# A minibinder against a Thalassotalea outer membrane beta-barrel protein

A methionine stands out among the mostly polar side chains of one long strand in the target, an outer membrane beta-barrel domain-containing protein from Thalassotalea. A 73-residue minibinder covers it and pairs with the strand, backbone to backbone. All structures and binding changes described here come from computation, not experiment.

Target sequence: MVNLKSSLGTLLAILALSGGVNAEENSQQNSQDIIEPALSRQTVDVDMSSNDFEVGIFGGGLNVDGDTRYVDSTTNAVVGARIGYHFTENLFIEASYSVTNHDRELTLYNAVLGYNFLQDTYVTNNYDMKTSLFFVLGAGITDYDGLDDNETGVFGAGYRIMFNDSFSMRFDVRGYVHEQYGAEDEYSFNTDMTLGFAYFF

Starting binder: GYHYADFVAKSGRRYRIRYSKDNLLEPYSLNIKEYNATLINEDGEEGPIRAIIDYRDDKAEIIYDTRIWPNIQ

Predicted complex (target, then binder):
Amino acid sequence: MVNLKSSLGTLLAILALSGGVNAEENSQQNSQDIIEPALSRQTVDVDMSSNDFEVGIFGGGLNVDGDTRYVDSTTNAVVGARIGYHFTENLFIEASYSVTNHDRELTLYNAVLGYNFLQDTYVTNNYDMKTSLFFVLGAGITDYDGLDDNETGVFGAGYRIMFNDSFSMRFDVRGYVHEQYGAEDEYSFNTDMTLGFAYFF
Amino acid sequence: GYHYADFVAKSGRRYRIRYSKDNLLEPYSLNIKEYNATLINEDGEEGPIRAIIDYRDDKAEIIYDTRIWPNIQ
């Protein structure tokens, strides 16, 4: 069993160390005194752009944690699509939509904030491949066919492989928590595991 | 994906700095990062530079070999 407490604690420690290092010295003081014959330096004003948008599709299995009256416990195939925007190397936002294929039709709408960490680059003979872990946290709606929409908390973790600057593959494990129908303070915990492909532009 | 930082030199010539998260050399801070980058001129000629990108102030410091880029003005 994976220890989620240890993984989350490691993430927080990394963030704290990064934040603490931001009180670094002013770097503007010495560059101008060093002149090498072949190198030159200049500062320019820039108008920046990037491939920070992503679109993707995914599929996998969704385990529905049912109740005794309205929702049966099931495990079904799930397919979906997502769009995202990466504000920084670490921070992104994502909206997703997914549906199940059998039994009770189930639709999930989610918006999450994500954080990429443990980013590594692997150089091979023919290409550079980048990997990262990420965590997501957000909210959404779980729509069981025939039942009222149910407000849902969303959290998860995943692993992203960038095969180049545009094409990626993701593995996600997500948890979805909502209140059970007809029973206050009782909660269902749905879980999916998905494989997805994404294009960055 | 690729990131681009475009500037206009004092001469009026346009340049594009193309860089990637994959080519990060040094993350000085949350807002200031150095990359191995490619400079592209109006004629489509490309050459290597180092670029220190300041995301807060929309500035870049470019460091280049004058044998490759004899004059960026």

The methionine is target Met48, and binder Ile53 and Tyr55 rest against it. Binder strand 6 and the following loop follow the target from Ala38 to Val46, while strand 1 and the preceding loop continue from Asp47 to Asn51. Every replacement is made in the binder, and each design is compared with the current lead, initially the starting sequence.

## The paired strands and nearby loops

Lys21His is predicted to leave binding about the same. Either side chain at this loop position lies against target Glu89, so the contact does not seem to need lysine's charge. The starting sequence remains the current lead.

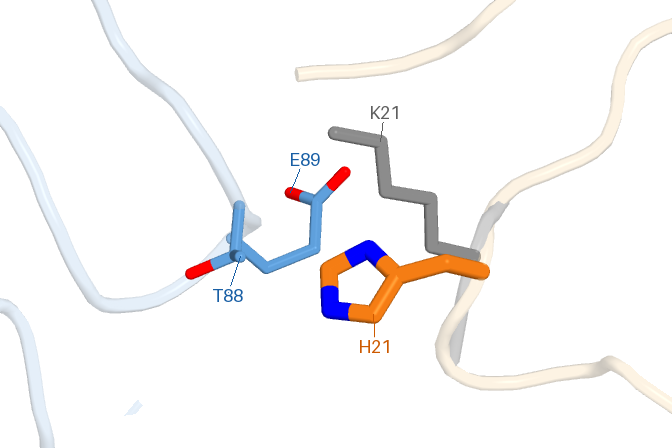
Lys21His near target Thr88 and Glu89, with the old side chain gray, the new one orange and target residues blue. In every panel, a dashed line is a polar contact in that particular model; the description keeps to bonds found in a majority of the models.

Tyr4Phe with Pro27Tyr outperforms the current lead in silico, and both are carried forward. Phe4, in strand 1, keeps the backbone hydrogen bond to target Ser49 and now nestles against Ser49, Ser50, Asn51 and Asp165. The pose shifts, adding a hydrogen bond from binder Gly1 to target Lys130 and a salt bridge from binder Arg18 to target Asp128. Losing the hydroxyl may let the ring settle closer. Position 27, in strand 3, has no lasting target contact, but an indirect contribution remains possible.

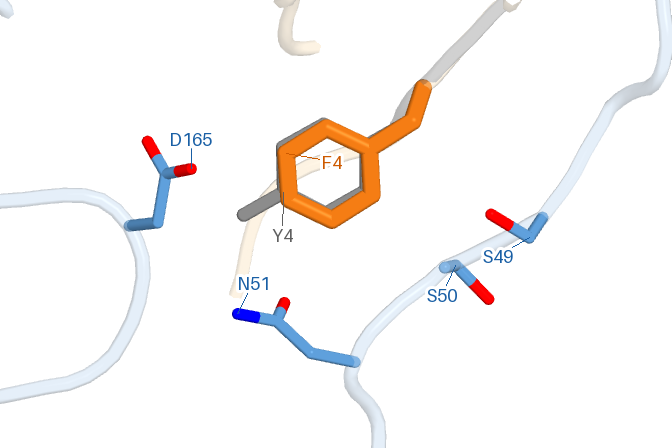
Tyr4Phe beside target Ser49, Ser50, Asn51 and Asp165.

Asp58Lys makes little difference in silico and is not kept. This strand 6 residue bonds to target Val46 through its backbone, which may be why the charge reversal is tolerated.

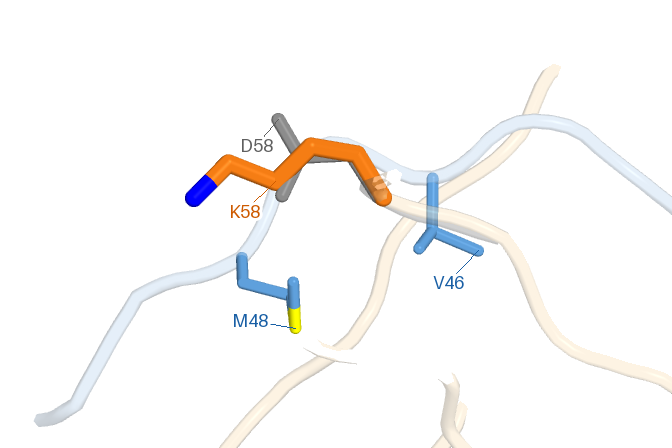
Asp58Lys beside target Val46 and Met48.

Tyr2His with Lys59Arg is predicted to impair binding severely. The design has no reliable pose. In the current lead, loop residue Tyr2 hydrogen-bonds to target Asn51 through its backbone and leans on Lys130, Met162 and Asp165. Binder Lys59, in strand 6, touches target Thr43 and forms a salt bridge with Asp45. Histidine offers a smaller ring and arginine a bulkier charged tip, and either could be responsible.

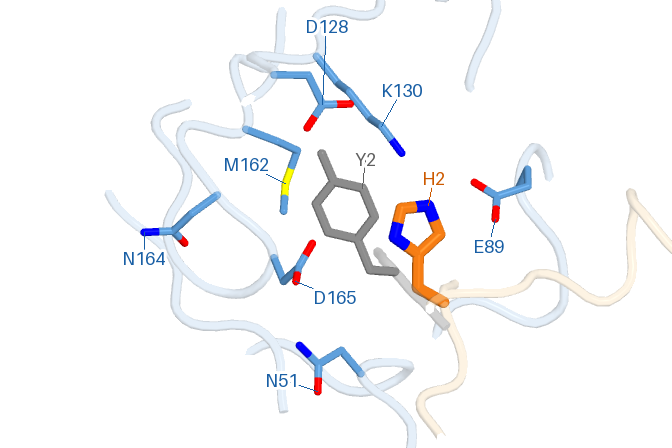
Tyr2His among target Asn51, Lys130, Met162 and Asp165.

## Strand 5 and the acidic patches

The design carrying Arg50Tyr underperforms in silico. In strand 5, arginine has no persistent partner, whereas tyrosine reaches target Thr10. However, the pose moves and binder Tyr2 loses a hydrogen bond to target Asn51, so the new contact may come at the expense of the existing fit.

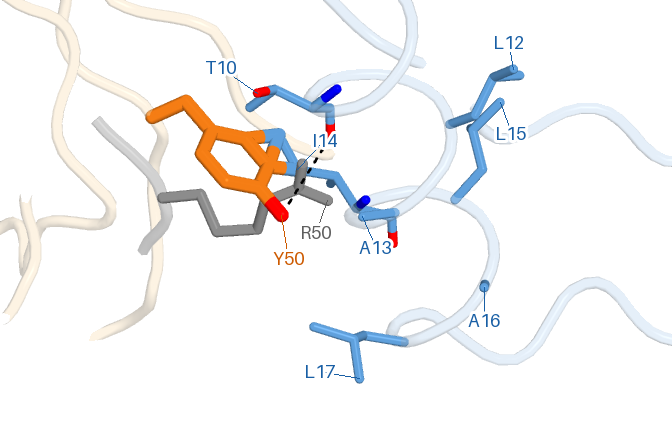
Arg50Tyr near target Thr10 and Leu12 through Leu17.

Combining Ser20Gly and Lys59Ala is predicted to impair binding. Loop position 20 only grazes the target either way, but alanine at 59 gives up the Thr43 contact and the Asp45 salt bridge. That loss is the likelier cause, although glycine could also loosen the loop.

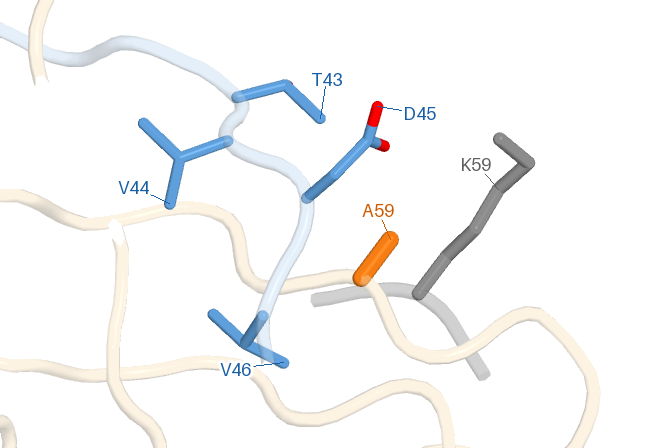
Lys59Ala beside target Thr43, Val44, Asp45 and Val46.

Asp6Ser with Asp22Asn underperforms by a wide margin in silico. Ser6 preserves strand 1's backbone bond to target Asp47. In the loop, Asp22 hydrogen-bonds to target Thr121 and touches Gln119, despite sitting near the like-charged Glu89. Asn22 removes that repulsion but only brushes Thr121 and Gln119. Binder Gly1, Tyr2 and Arg18 also lose contacts, and the damage cannot be assigned to one replacement.

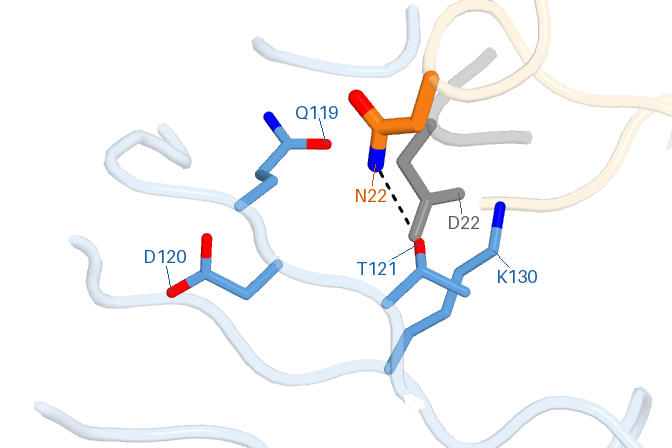
Asp22Asn near target Gln119, Asp120, Thr121 and Lys130.

When Asp6Ser is paired with Glu61Gln, binding is predicted to be greatly impaired. No dependable pose emerges. Neutral glutamine cannot reproduce the salt bridge from Glu61, in strand 6, to target Arg41. Yet both designs containing Ser6 fare badly, so Asp6 may matter for reasons its backbone contact does not reveal.

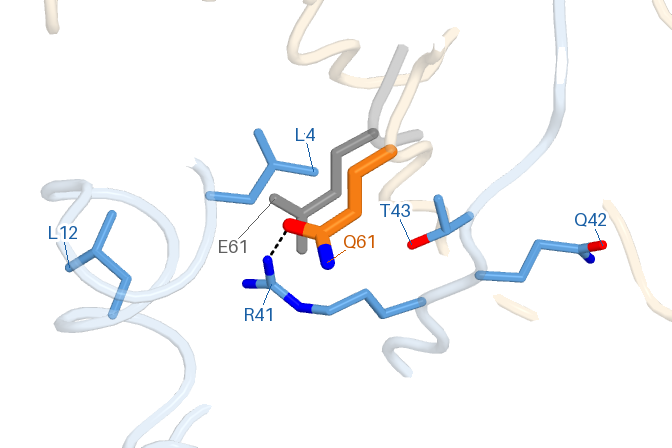
Glu61Gln near target Arg41, Gln42 and Thr43.

Asp22His with Leu30Asp is predicted to improve binding, and this design becomes the current lead. His22 gives up the Thr121 hydrogen bonds but lies against target Glu89 and Gln119 without a negative charge. Its ring may fill this spot better than asparagine, which also removes the charge. Loop position 30 has no regular target contact before or after, though its share of the gain is unresolved.

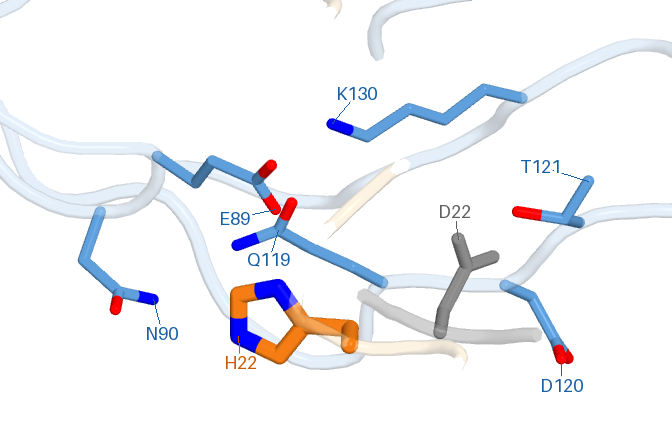
Asp22His near target Glu89, Gln119 and Thr121.

## Around Asp165, Lys130 and the long strand

A large drop in predicted binding follows Arg16Tyr with Asp58Asn. The binder no longer docks convincingly. Tyrosine cannot replace the salt bridge from Arg16, in strand 2, to target Asp165. Asp58 by now touches target Met48 as well as pairing with Val46, but its earlier tolerance of lysine makes the lost arginine the stronger suspect.

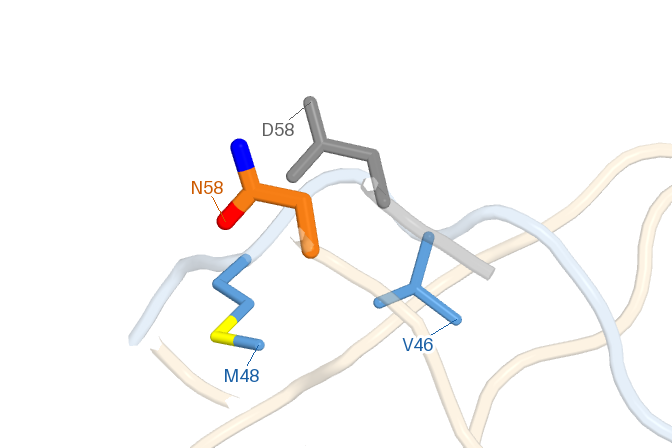
Asp58Asn beside target Val46 and Met48.

Phe4Gln underperforms the current lead heavily in silico. Glutamine keeps the backbone pairing and adds hydrogen bonds to target Ser49 and Asn51, but the ring's close fit is gone. The pose shifts, breaking the Arg16 salt bridge to target Asp165 and hydrogen bonds from binder Gly1 and Tyr2. Polar as this patch is, it appears to prefer a flat, nonpolar side chain.

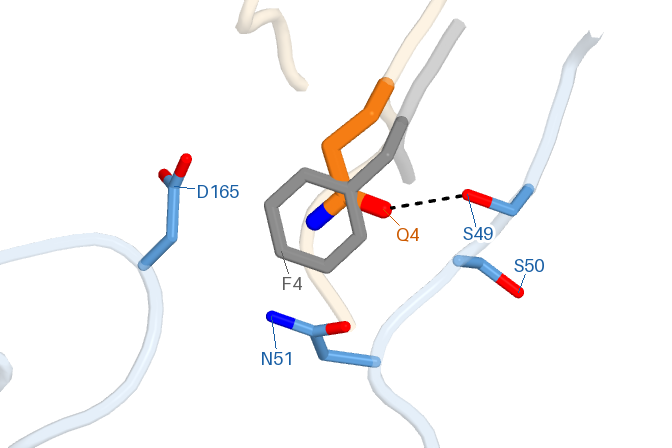
Phe4Gln beside target Ser49, Ser50, Asn51 and Asp165.

Ser20Asp and Asn23Asp together are predicted to impair binding sharply. Asp20 gains a salt bridge with target Lys130 but sits close to Glu89, while Asp23 loses the hydrogen bond to target Thr121. The binder moves, and its Arg18 parts from target Asp128. Added negative charge probably suits this loop poorly, given its acidic neighbors.

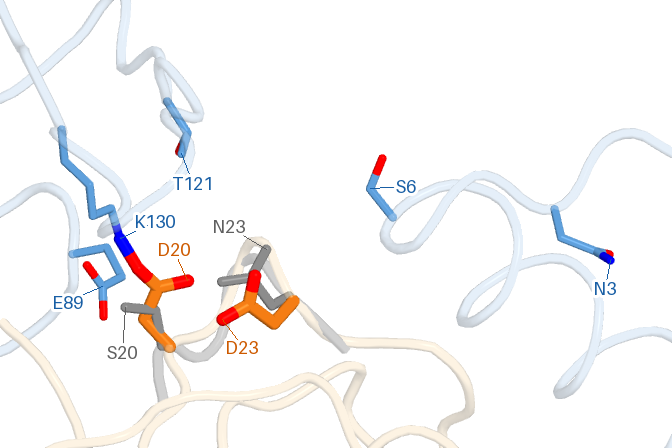
Ser20Asp and Asn23Asp near target Glu89, Thr121 and Lys130.

The design with Asp54Arg and Lys59Leu also underperforms badly in silico. Position 54, in strand 5, only skims target Met48 with either residue. Leu59 touches target Thr43 and Asp45 but cannot form the salt bridge, and binder Asn23 loses its bond to target Thr121. Every design replacing Lys59 fares worse, which suggests lysine matters, though each carries a second replacement.

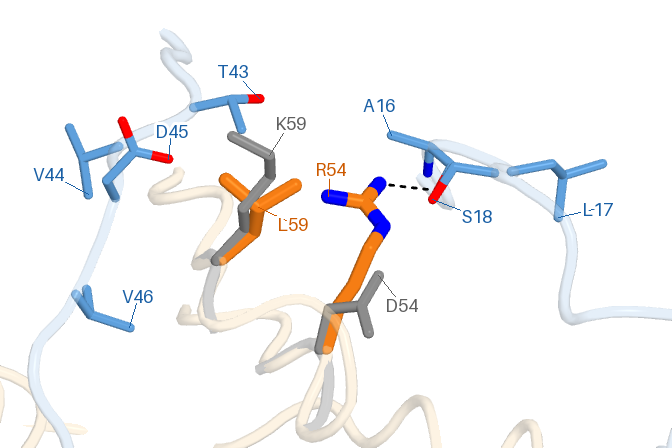
Lys59Leu and Asp54Arg, with target Ala16 through Ser18 and Thr43 through Val46.

Asp58Lys, now in the presence of His22 and Asp30, is predicted to improve binding and is carried forward. The backbone bond to target Val46 persists, while the Met48 contact drops out in this model. Binder His3 reaches target Glu89, and His22 trades Glu89 for Thr121 and Lys130. The local contacts do not explain the gain, and the earlier neutral result suggests that it depends on the rest of the sequence.

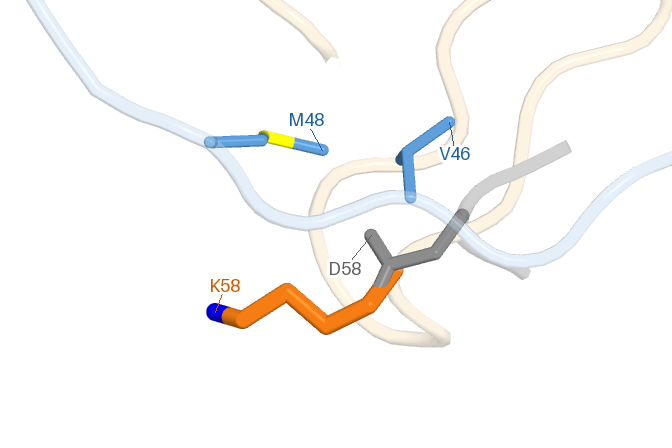
Asp58Lys next to target Val46 and Met48.

## The strand 4 face

Asn36Leu outperforms the current lead in silico and is kept. Asparagine has no stable partner here, while leucine meets Leu4 in a target helix. Bringing these nonpolar side chains together plausibly shields both from water. Binder Ser20 also gains contact with target Lys130.

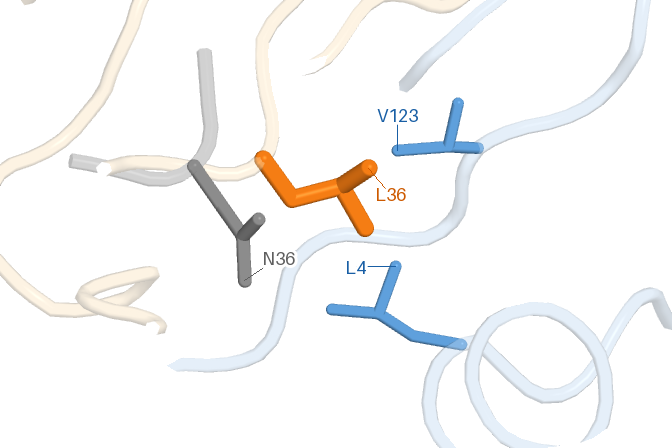
Asn36Leu near target Leu4 and Val123.

Thr38Val is predicted to impair binding. Threonine touches target Asp128 and hydrogen-bonds to it. The similarly sized valine still touches Asp128 and adds contact with Val123, but it lacks the hydroxyl, probably leaving the carboxylate short of a partner. Thr38 stays.

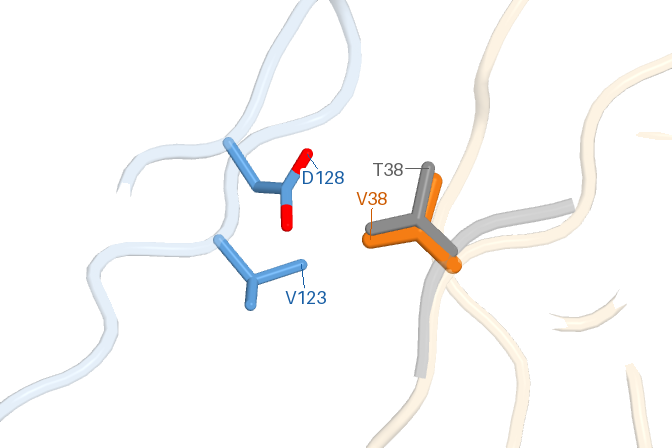
Thr38Val beside target Val123 and Asp128.

## The assembled interface

The best design carries Tyr4Phe, Asp22His, Pro27Tyr, Leu30Asp, Asn36Leu and Asp58Lys. It far outperforms the starting binder in silico, and its interface is predicted with confidence.

Final binder: GYHFADFVAKSGRRYRIRYSKHNLLEYYSDNIKEYLATLINEDGEEGPIRAIIDYRDKKAEIIYDTRIWPNIQ

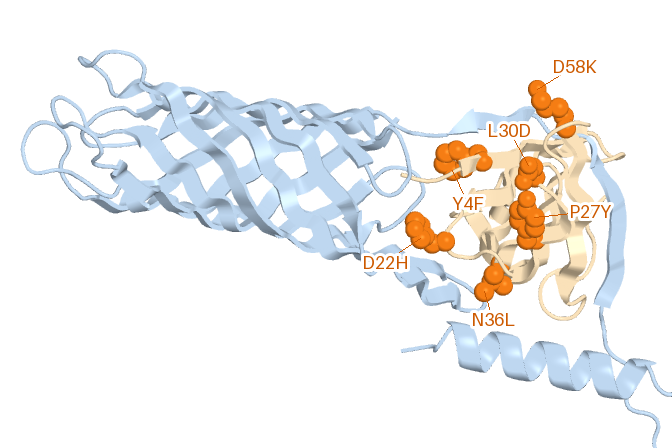
The whole final complex, with the target pale blue, the binder pale orange and side chains that differ from the start as orange spheres.

## What the target wants from a binder

The predictions favor backbone pairing along target Ala38 to Asn51, with binder Ile53 and Tyr55 covering Met48. The clearest side-chain preferences are a nonpolar ring at binder position 4, a hydrogen-bonding threonine at 38 facing target Asp128, and a hydrophobic leucine at 36 facing target Leu4. Lysine at 58 helps only in the later sequence.

Evidence from paired replacements is less certain, but supports keeping binder Tyr2, Asp6, His22 and Asn23. It also supports complementary charges: binder Arg16 and Arg18 toward target Asp165 and Asp128, Lys59 toward Asp45, and Glu61 toward Arg41. The models disfavor adding acids to the loop near target Glu89, removing partners from the target's charged groups, and gaining a local contact at the cost of the pairing around target Ser49 and Asn51.